Researcher: The target is a NusA-like transcription termination signal-binding factor from the DPANN group: MTTLKYDLEVLGYMNYFKRVTKLNPKDCFTAGESIVFFAPEGKAGLAIGKNGQNVALLQDKLKKNIKVMEFGDDAEKLIANYVFPLKPASISISERSGKRIIEIKFNYPRERRSLLANTQTKLKQLKTIVNRYHPEIADLRVLQ

The starting antibody Fv, numbered sequentially along each chain, is: VH: EVKLLESGPGLVAPSESLSITCTISGFSLSKSDISWIRQPPGKGLEWLGVISDKGKTTFNSLFKSRLSITRDNSKSQVFLEMDSLQTDDTAMYYCAKESVALPIGYWGQGTSVTVSS VL: EIVMTQSPKFMSTSIGDRVNITCKATQNVENYLTWYQQKPGQSPQALIFLAQNRHTGVPARFTGSGSGTDFTLTINNVKSEDLADYFCLQFYTDPYTFGSGTKLEIK

The predicted pose of the binder on its target:
């Protein structure tokens, strides 16, 4: 049974998200200068609001960049949701030395570079998200 | 560690002005909102106002005409000024760091201000 | 402005007792309520955030409950170090307003 205990800062973020969006977030955590909110399935657009107005309010009050994701049941769906609007050519699972590894491939080098930019900050955040829900996945790799 | 330290004049004559400096350490003032609270003897706590990281101020309407809050991020300092002090402005004055879940969670030690002729 | 009515104003209790301190708001403040403890000669310290969440290091014998307009701080198994003033704060809307306080004495 997963025990998600939130520190007081994250509880504040989740509470303010509810006040602005009228939705209970499924999960929330910080990654550097960003706060990630998991909206209920099918509700990410509602959470973002018309022309992004809710995200703008959240960013102004919470003083961090805001990323709203839809919750997804499996690792492939979580990864696809995270990298949007980038669209992977494939997301596959392989075994190496008895460990499960996810491999992501893009159609264009520009997309790969975008995910790996800024000392791989986005990739590190994605690994944290996947590990949070799918700890059996040992690593994520972005293929050439 | 979060620290706030108030420094004020101690004794102020009636009708004079008060100036208190809040010096902070252990966090970035440039990304922080700072509030001011006072505690008169025998009365409860009174929220005076807040200054945002961008310099926007919001004041308790009971004090709005007499208050000014400013900030100097390069010195890690926030300043409270209050005009036209009377004896019922005698109180312990605090600055505090705000956050979303804990708007007044980290308090300074306070500075005592007595308004007396 | 939202008025926070706190009761009791004064309470004398024995070690081991259970104490309830209440705050009532004149308007719905949802869960935007903080409980503070102020020991003699000290600055206030936060005990409970968002009506019912303990701050880091606060003993489990302190619990917060309620939402909307009626809130309770409960101290179970009172200890000698609980001698303090206790007060609530609503931060739902400006101006933020405090309860008048409860002085807790230990017999």

Modeller: Every structure and effect described here is computed rather than measured.

Researcher: With light-chain threonine 56 to leucine and tyrosine 92 to glycine, how does the antibody fare?

Modeller: It is predicted to bind worse than the baseline, our starting design. In CDR-L3, Tyr92 packs against the target's Arg19 and hydrogen-bonds to it through the backbone, whereas glycine only grazes it. Position 56 makes no steady contact either way, so the missing ring is the likelier cause.

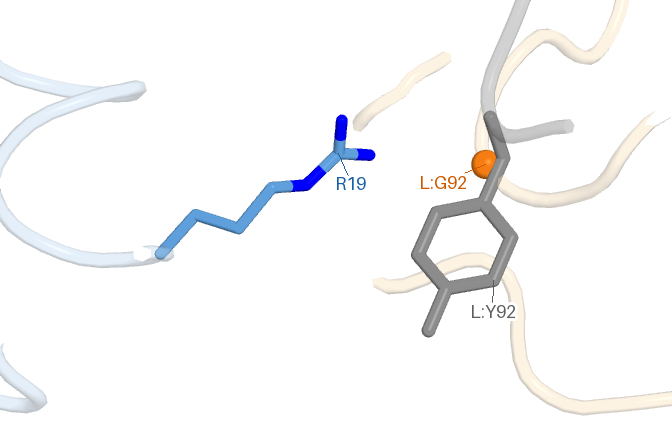
Light-chain tyrosine 92 to glycine beside the target's Arg19, with the old side chain gray, the new orange and the target blue. The close-ups each come from a single predicted structure, whose polar contacts are dashed; the discussion ignores those that don't recur across predictions.

Researcher: Do heavy-chain lysine 31 to arginine and light-chain tyrosine 32 to phenylalanine favor complex formation?

Modeller: They are predicted to disfavor it, and no reliable pose emerges. In the baseline, Lys31 forms a salt bridge with the target's Glu33, while Tyr32 hydrogen-bonds to its Asn15 and packs on its Arg19. Arginine keeps the charge, so the lost hydroxyl may matter more.

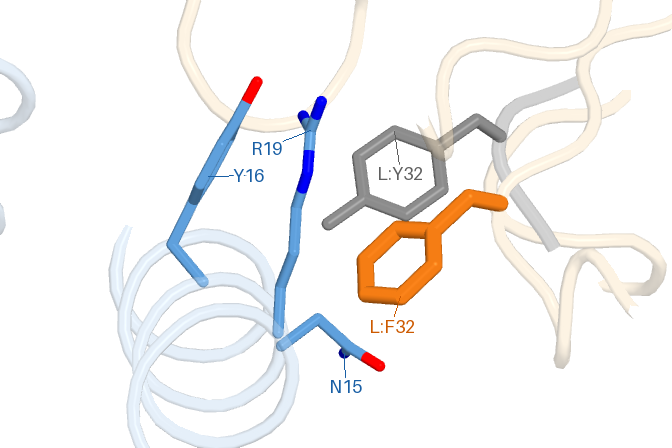
Light-chain tyrosine 32 to phenylalanine near the target's Asn15, Tyr16 and Arg19.

Researcher: Does a variant with light-chain tyrosine 32 to arginine and threonine 56 to isoleucine hold on more tightly?

Modeller: No, its predicted grip is far looser, and its placement is uncertain. Arginine replaces a CDR-L1 ring with a positive charge beside the target's Arg19, which plausibly repels it.

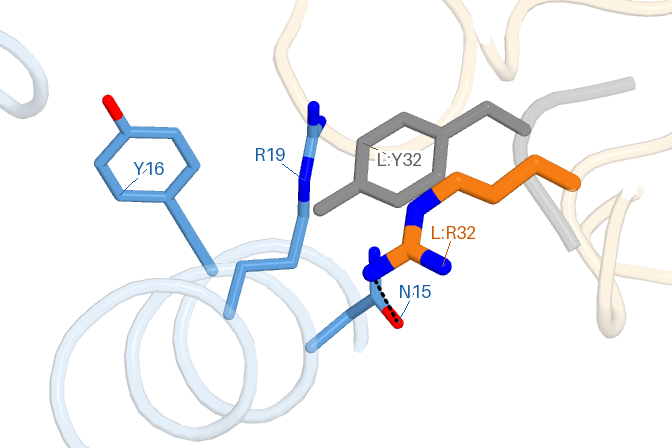
Light-chain tyrosine 32 to arginine near the target's Asn15, Tyr16 and Arg19.

Researcher: Which binds more strongly, the baseline or light-chain asparagine 31 to serine with leucine 50 to serine?

Modeller: The baseline is predicted to, and the variant has no dependable pose. Asn31 hydrogen-bonds to the target's Asn15, and Leu50 in CDR-L2 packs on the target's helix at Leu11 and Asn15. Serine may be too short for either job.

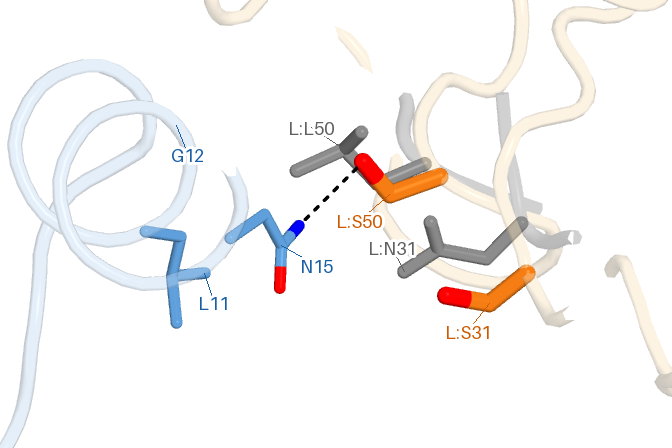
Light-chain leucine 50 and asparagine 31 to serine near the target's Leu11, Gly12 and Asn15.

Researcher: How do you rate heavy-chain aspartate 33 to asparagine and aspartate 53 to glycine, with light-chain asparagine 31 to serine and leucine 50 to methionine?

Modeller: They hurt predicted binding badly and leave the pose unresolved. Both aspartates form salt bridges with the target's Lys63, and neither replacement is charged. The light-chain contacts with the target's Asn15 may suffer too, so no single mutation takes the blame.

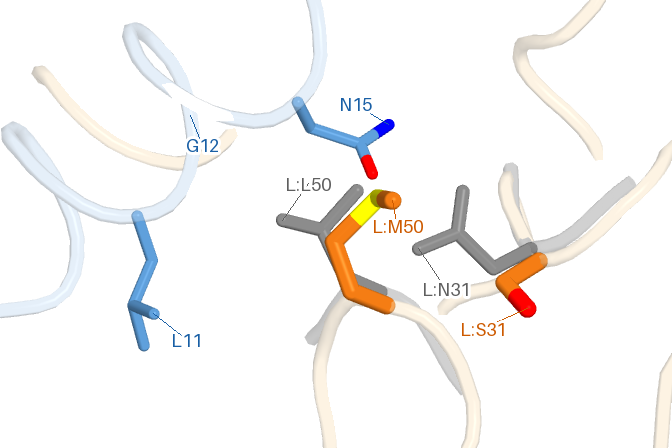
Light-chain leucine 50 to methionine and asparagine 31 to serine, laid onto the baseline pose near the target's Leu11, Gly12 and Asn15.

Researcher: Is binding unchanged by heavy-chain aspartate 53 to glutamine, with light-chain leucine 50 to histidine, arginine 54 to tyrosine and tyrosine 92 to lysine?

Modeller: No, predicted binding falls sharply, with no trustworthy pose. Glutamine cannot form the salt bridge to the target's Lys63, histidine is more polar than leucine, and lysine brings a like charge toward the target's Arg19. Any of these could contribute. Light-chain Arg54 has no steady contact to lose.

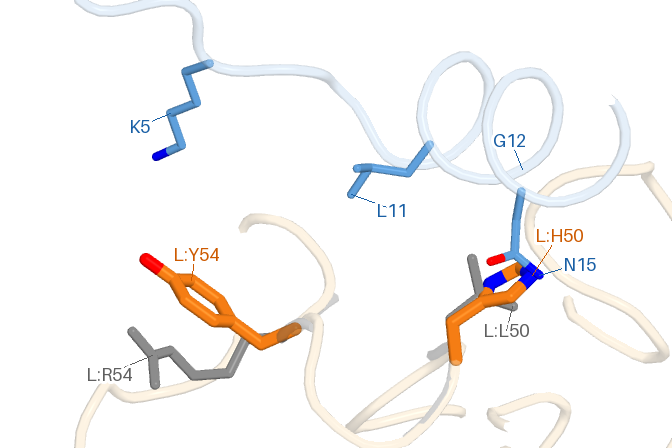
Light-chain leucine 50 to histidine and arginine 54 to tyrosine, laid onto the baseline pose near the target's Lys5, Leu11, Gly12 and Asn15.

Researcher: How does the antibody fare with light-chain leucine 50 to phenylalanine and aspartate 94 to tyrosine?

Modeller: It is expected to bind better, and becomes the baseline. Phe50 trades the target's Leu11 for Gly12 and Tyr16 while keeping Asn15. Light-chain Tyr32 gains packing on that same Tyr16 and a hydrogen bond to the Asn15 backbone. Broader helix coverage may help, though position 94 could contribute despite making no steady contact.

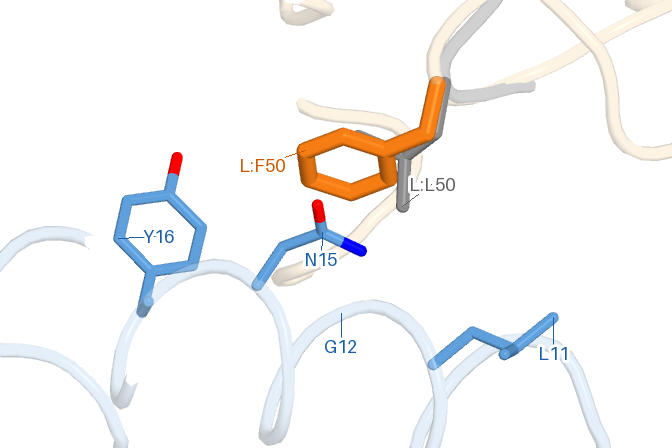
Light-chain leucine 50 to phenylalanine near the target's Leu11, Gly12, Asn15 and Tyr16.

Researcher: Do light-chain asparagine 53 to tyrosine and histidine 55 to asparagine favor complex formation?

Modeller: Predicted formation is about the same, so the baseline stays. In CDR-L2, Tyr53 packs on the target's Leu11, which asparagine only brushes, and Asn55 gains a faint touch on the target's Leu8. The extra contact brings no evident benefit here.

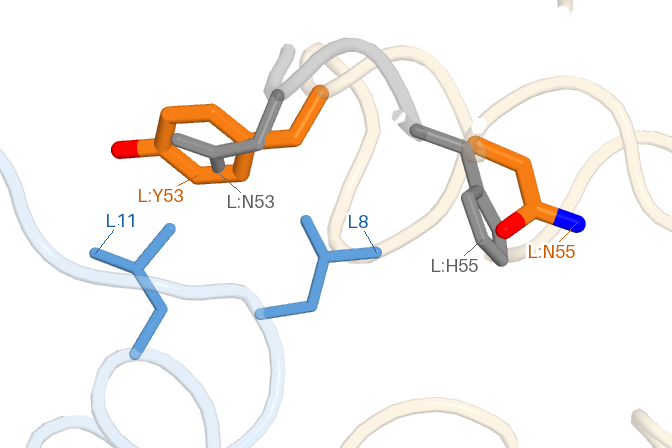
Light-chain asparagine 53 to tyrosine and histidine 55 to asparagine near the target's Leu8 and Leu11.

Researcher: Do heavy-chain lysine 31 to leucine and aspartate 53 to threonine tighten the hold?

Modeller: No, the modelled grip loosens. Asp53 in CDR-H2 packs on the target's Lys63 and pairs with its charge, while neutral threonine hardly reaches it. Position 31 loses only a glancing contact with that lysine, which points toward the lost salt bridge.

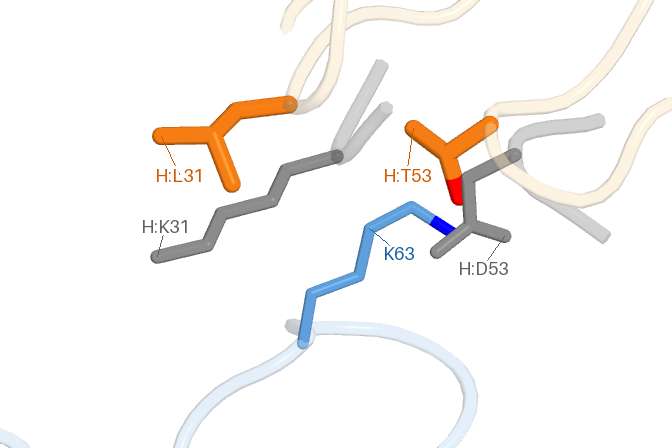
Heavy-chain aspartate 53 to threonine and lysine 31 to leucine beside the target's Lys63.

Researcher: How does heavy-chain lysine 31 to arginine with aspartate 33 to asparagine rank against the baseline?

Modeller: Their predicted binding looks equivalent, and the baseline stays. In CDR-H1, Arg31 gains a salt bridge to the target's Glu33, while position 33 gives up its bridge to the target's Lys63. The two may cancel.

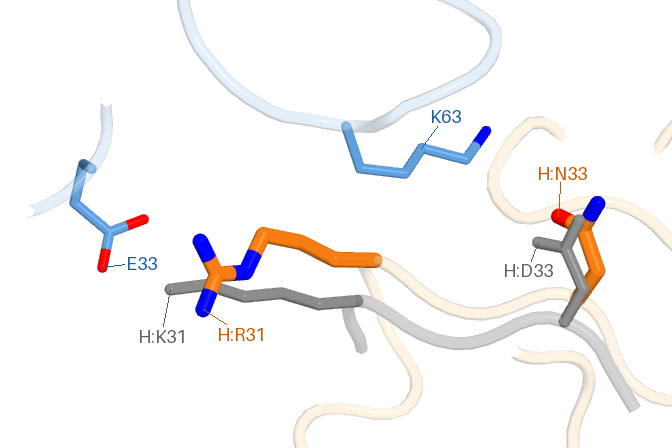
Heavy-chain lysine 31 to arginine and aspartate 33 to asparagine near the target's Glu33 and Lys63.

Researcher: How do you rate heavy-chain glycine 55 to aspartate, with light-chain phenylalanine 50 to leucine, asparagine 53 to tyrosine and histidine 55 to asparagine?

Modeller: They help predicted binding, and all carry forward. Leu50 packs only on the target's Asn15, but Tyr53 now covers its Leu8 and Leu11, with Asn55 grazing Leu8. In CDR-H3, heavy-chain Val100 moves from the target's Gly12, Tyr13 and Leu62 to Lys61, and heavy-chain Ala101 takes over Gly12 and Tyr13. The light-chain 53 and 55 pair was neutral earlier, so it may need Leu50, or heavy-chain Asp55 may help without steady contact.

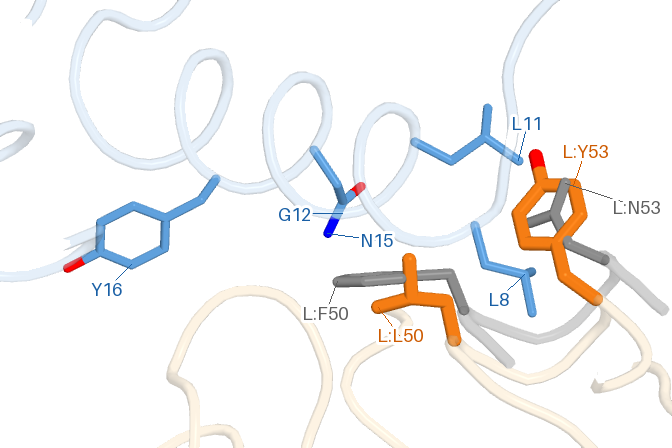
Light-chain phenylalanine 50 to leucine and asparagine 53 to tyrosine near the target's Leu8, Leu11, Gly12, Asn15 and Tyr16.

Researcher: Do heavy-chain aspartate 53 to tryptophan and light-chain tyrosine 32 to glutamate leave binding unchanged?

Modeller: No, predicted binding goes down. Trp53 packs on the target's Asp60 and Lys63, hydrogen-bonds to the Asp60 backbone and removes a like-charge pairing there, but loses the Lys63 salt bridge. Glu32 still hydrogen-bonds to the target's Asn15 and swaps packing on its Arg19 for a salt bridge. CDR-H3 contacts shift too. The new interactions apparently do not repay those lost.

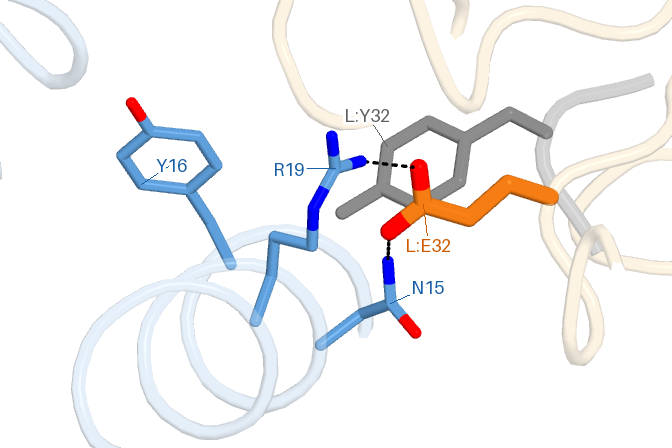
Light-chain tyrosine 32 to glutamate near the target's Asn15, Tyr16 and Arg19.

Researcher: How does the antibody fare with heavy-chain aspartate 53 and leucine 102 both to phenylalanine, plus light-chain tyrosine 32 to arginine and tyrosine 92 to isoleucine?

Modeller: It is expected to bind far worse, and no convincing pose appears. Both tyrosines that pack on the target's Arg19 are gone, along with an acidic partner for its Lys63. Heavy-chain Leu102 sits against the target's Leu8 and Gly12, where a ring might crowd the helix.

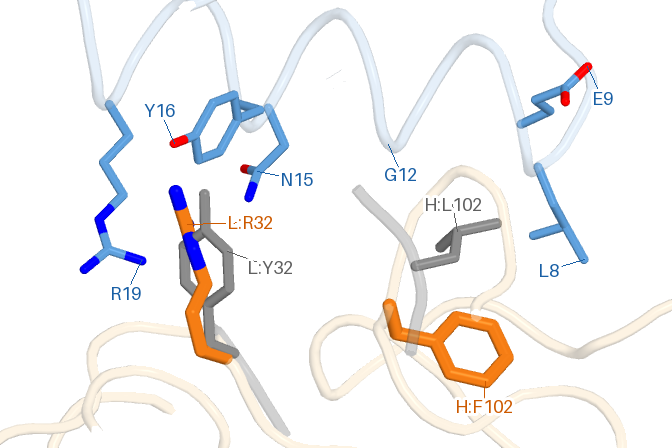
Light-chain tyrosine 32 to arginine and heavy-chain leucine 102 to phenylalanine, laid onto the baseline pose near the target's Leu8, Glu9, Gly12, Asn15, Tyr16 and Arg19.

Researcher: Do light-chain leucine 50 to valine and tyrosine 92 to asparagine favor complex formation?

Modeller: They strongly disfavor it in the prediction. Val50 still packs on the target's Asn15, and Asn92 keeps the backbone hydrogen bond to its Arg19 but loses the packing. The pose shifts: heavy-chain Asp33 switches from the target's Lys63 to Lys61, and heavy-chain Lys54 comes close to the like-charged Lys63. The larger side chains may be what holds the orientation.

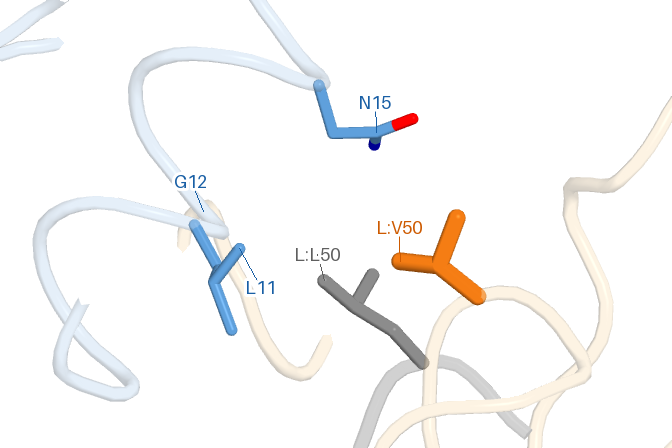
Light-chain leucine 50 to valine near the target's Leu11, Gly12 and Asn15.

Researcher: Do heavy-chain lysine 31 to arginine and light-chain valine 29 to isoleucine tighten the hold?

Modeller: No, the predicted grip stays similar, and the baseline stands. Lys31 already bridges to the target's Glu33 in this baseline, and arginine does the same. Light-chain position 29 makes no steady contact either way.

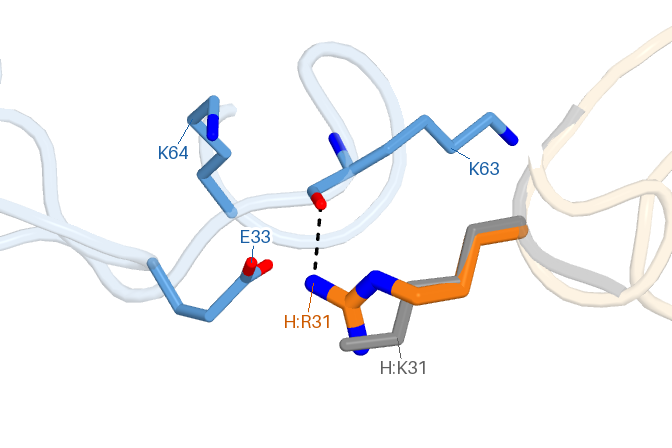
Heavy-chain lysine 31 to arginine near the target's Glu33, Lys63 and Lys64.

Researcher: Which binds more strongly, the baseline or heavy-chain lysine 31 to arginine with proline 103 to glycine?

Modeller: The variant is predicted to, and becomes the baseline. Arg31 keeps the bridge to the target's Glu33. Position 103 makes no steady contact, but heavy-chain Val100 leaves the target's Lys61 for Gly12, Tyr13 and Leu62, while heavy-chain Ala101 releases Gly12 and Tyr13. Since the previous trial with Arg31 was neutral, glycine may be letting CDR-H3 settle better, though it is never tried alone.

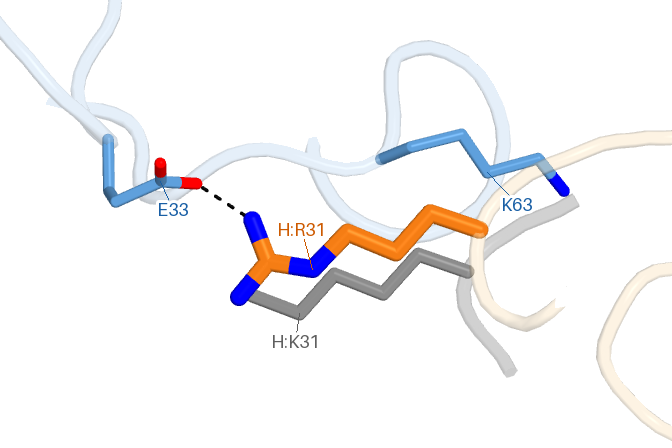
Heavy-chain lysine 31 to arginine near the target's Glu33 and Lys63.

Researcher: Which design is best overall?

Modeller: That last one, with a confidently modelled interface and far better predicted binding than the start. Its new residues are heavy-chain Arg31, Asp55 and Gly103, and light-chain Tyr53, Asn55 and Tyr94: VH: EVKLLESGPGLVAPSESLSITCTISGFSLSRSDISWIRQPPGKGLEWLGVISDKDKTTFNSLFKSRLSITRDNSKSQVFLEMDSLQTDDTAMYYCAKESVALGIGYWGQGTSVTVSS VL: EIVMTQSPKFMSTSIGDRVNITCKATQNVENYLTWYQQKPGQSPQALIFLAQYRNTGVPARFTGSGSGTDFTLTINNVKSEDLADYFCLQFYTYPYTFGSGTKLEIK

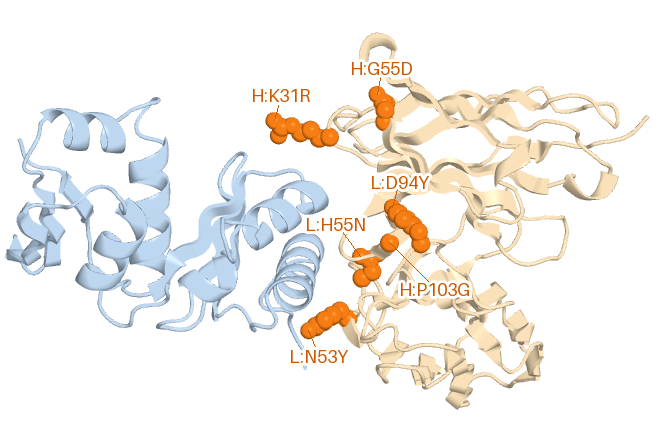
The final complex, with the target pale blue, the binder pale orange and side chains that differ from the start as orange spheres.

Researcher: What does this target want from a binder?

Modeller: The predictions favor nonpolar cover for the target's helical face from Leu8 to Tyr16, supplied by heavy-chain Val100, Ala101 and Leu102 and light-chain Phe49, Leu50 and Tyr53. They favor hydrogen bonds from light-chain Asn31 and Tyr32 to the target's Asn15, and the rings of light-chain Tyr32 and Tyr92 against its Arg19.

Charges are best matched: heavy-chain Asp33 and Asp53 with the target's Lys63, heavy-chain Lys54 with its Asp60, and arginine or lysine at heavy-chain 31 with its Glu33. Glycine at heavy-chain 103 may help indirectly.

The predictions argue against shrinking light-chain Leu50, replacing either tyrosine at the target's Arg19, putting positive charge beside that arginine, or removing the acid at heavy-chain 53. Each of these lessons comes from combined mutations, so it remains an inference.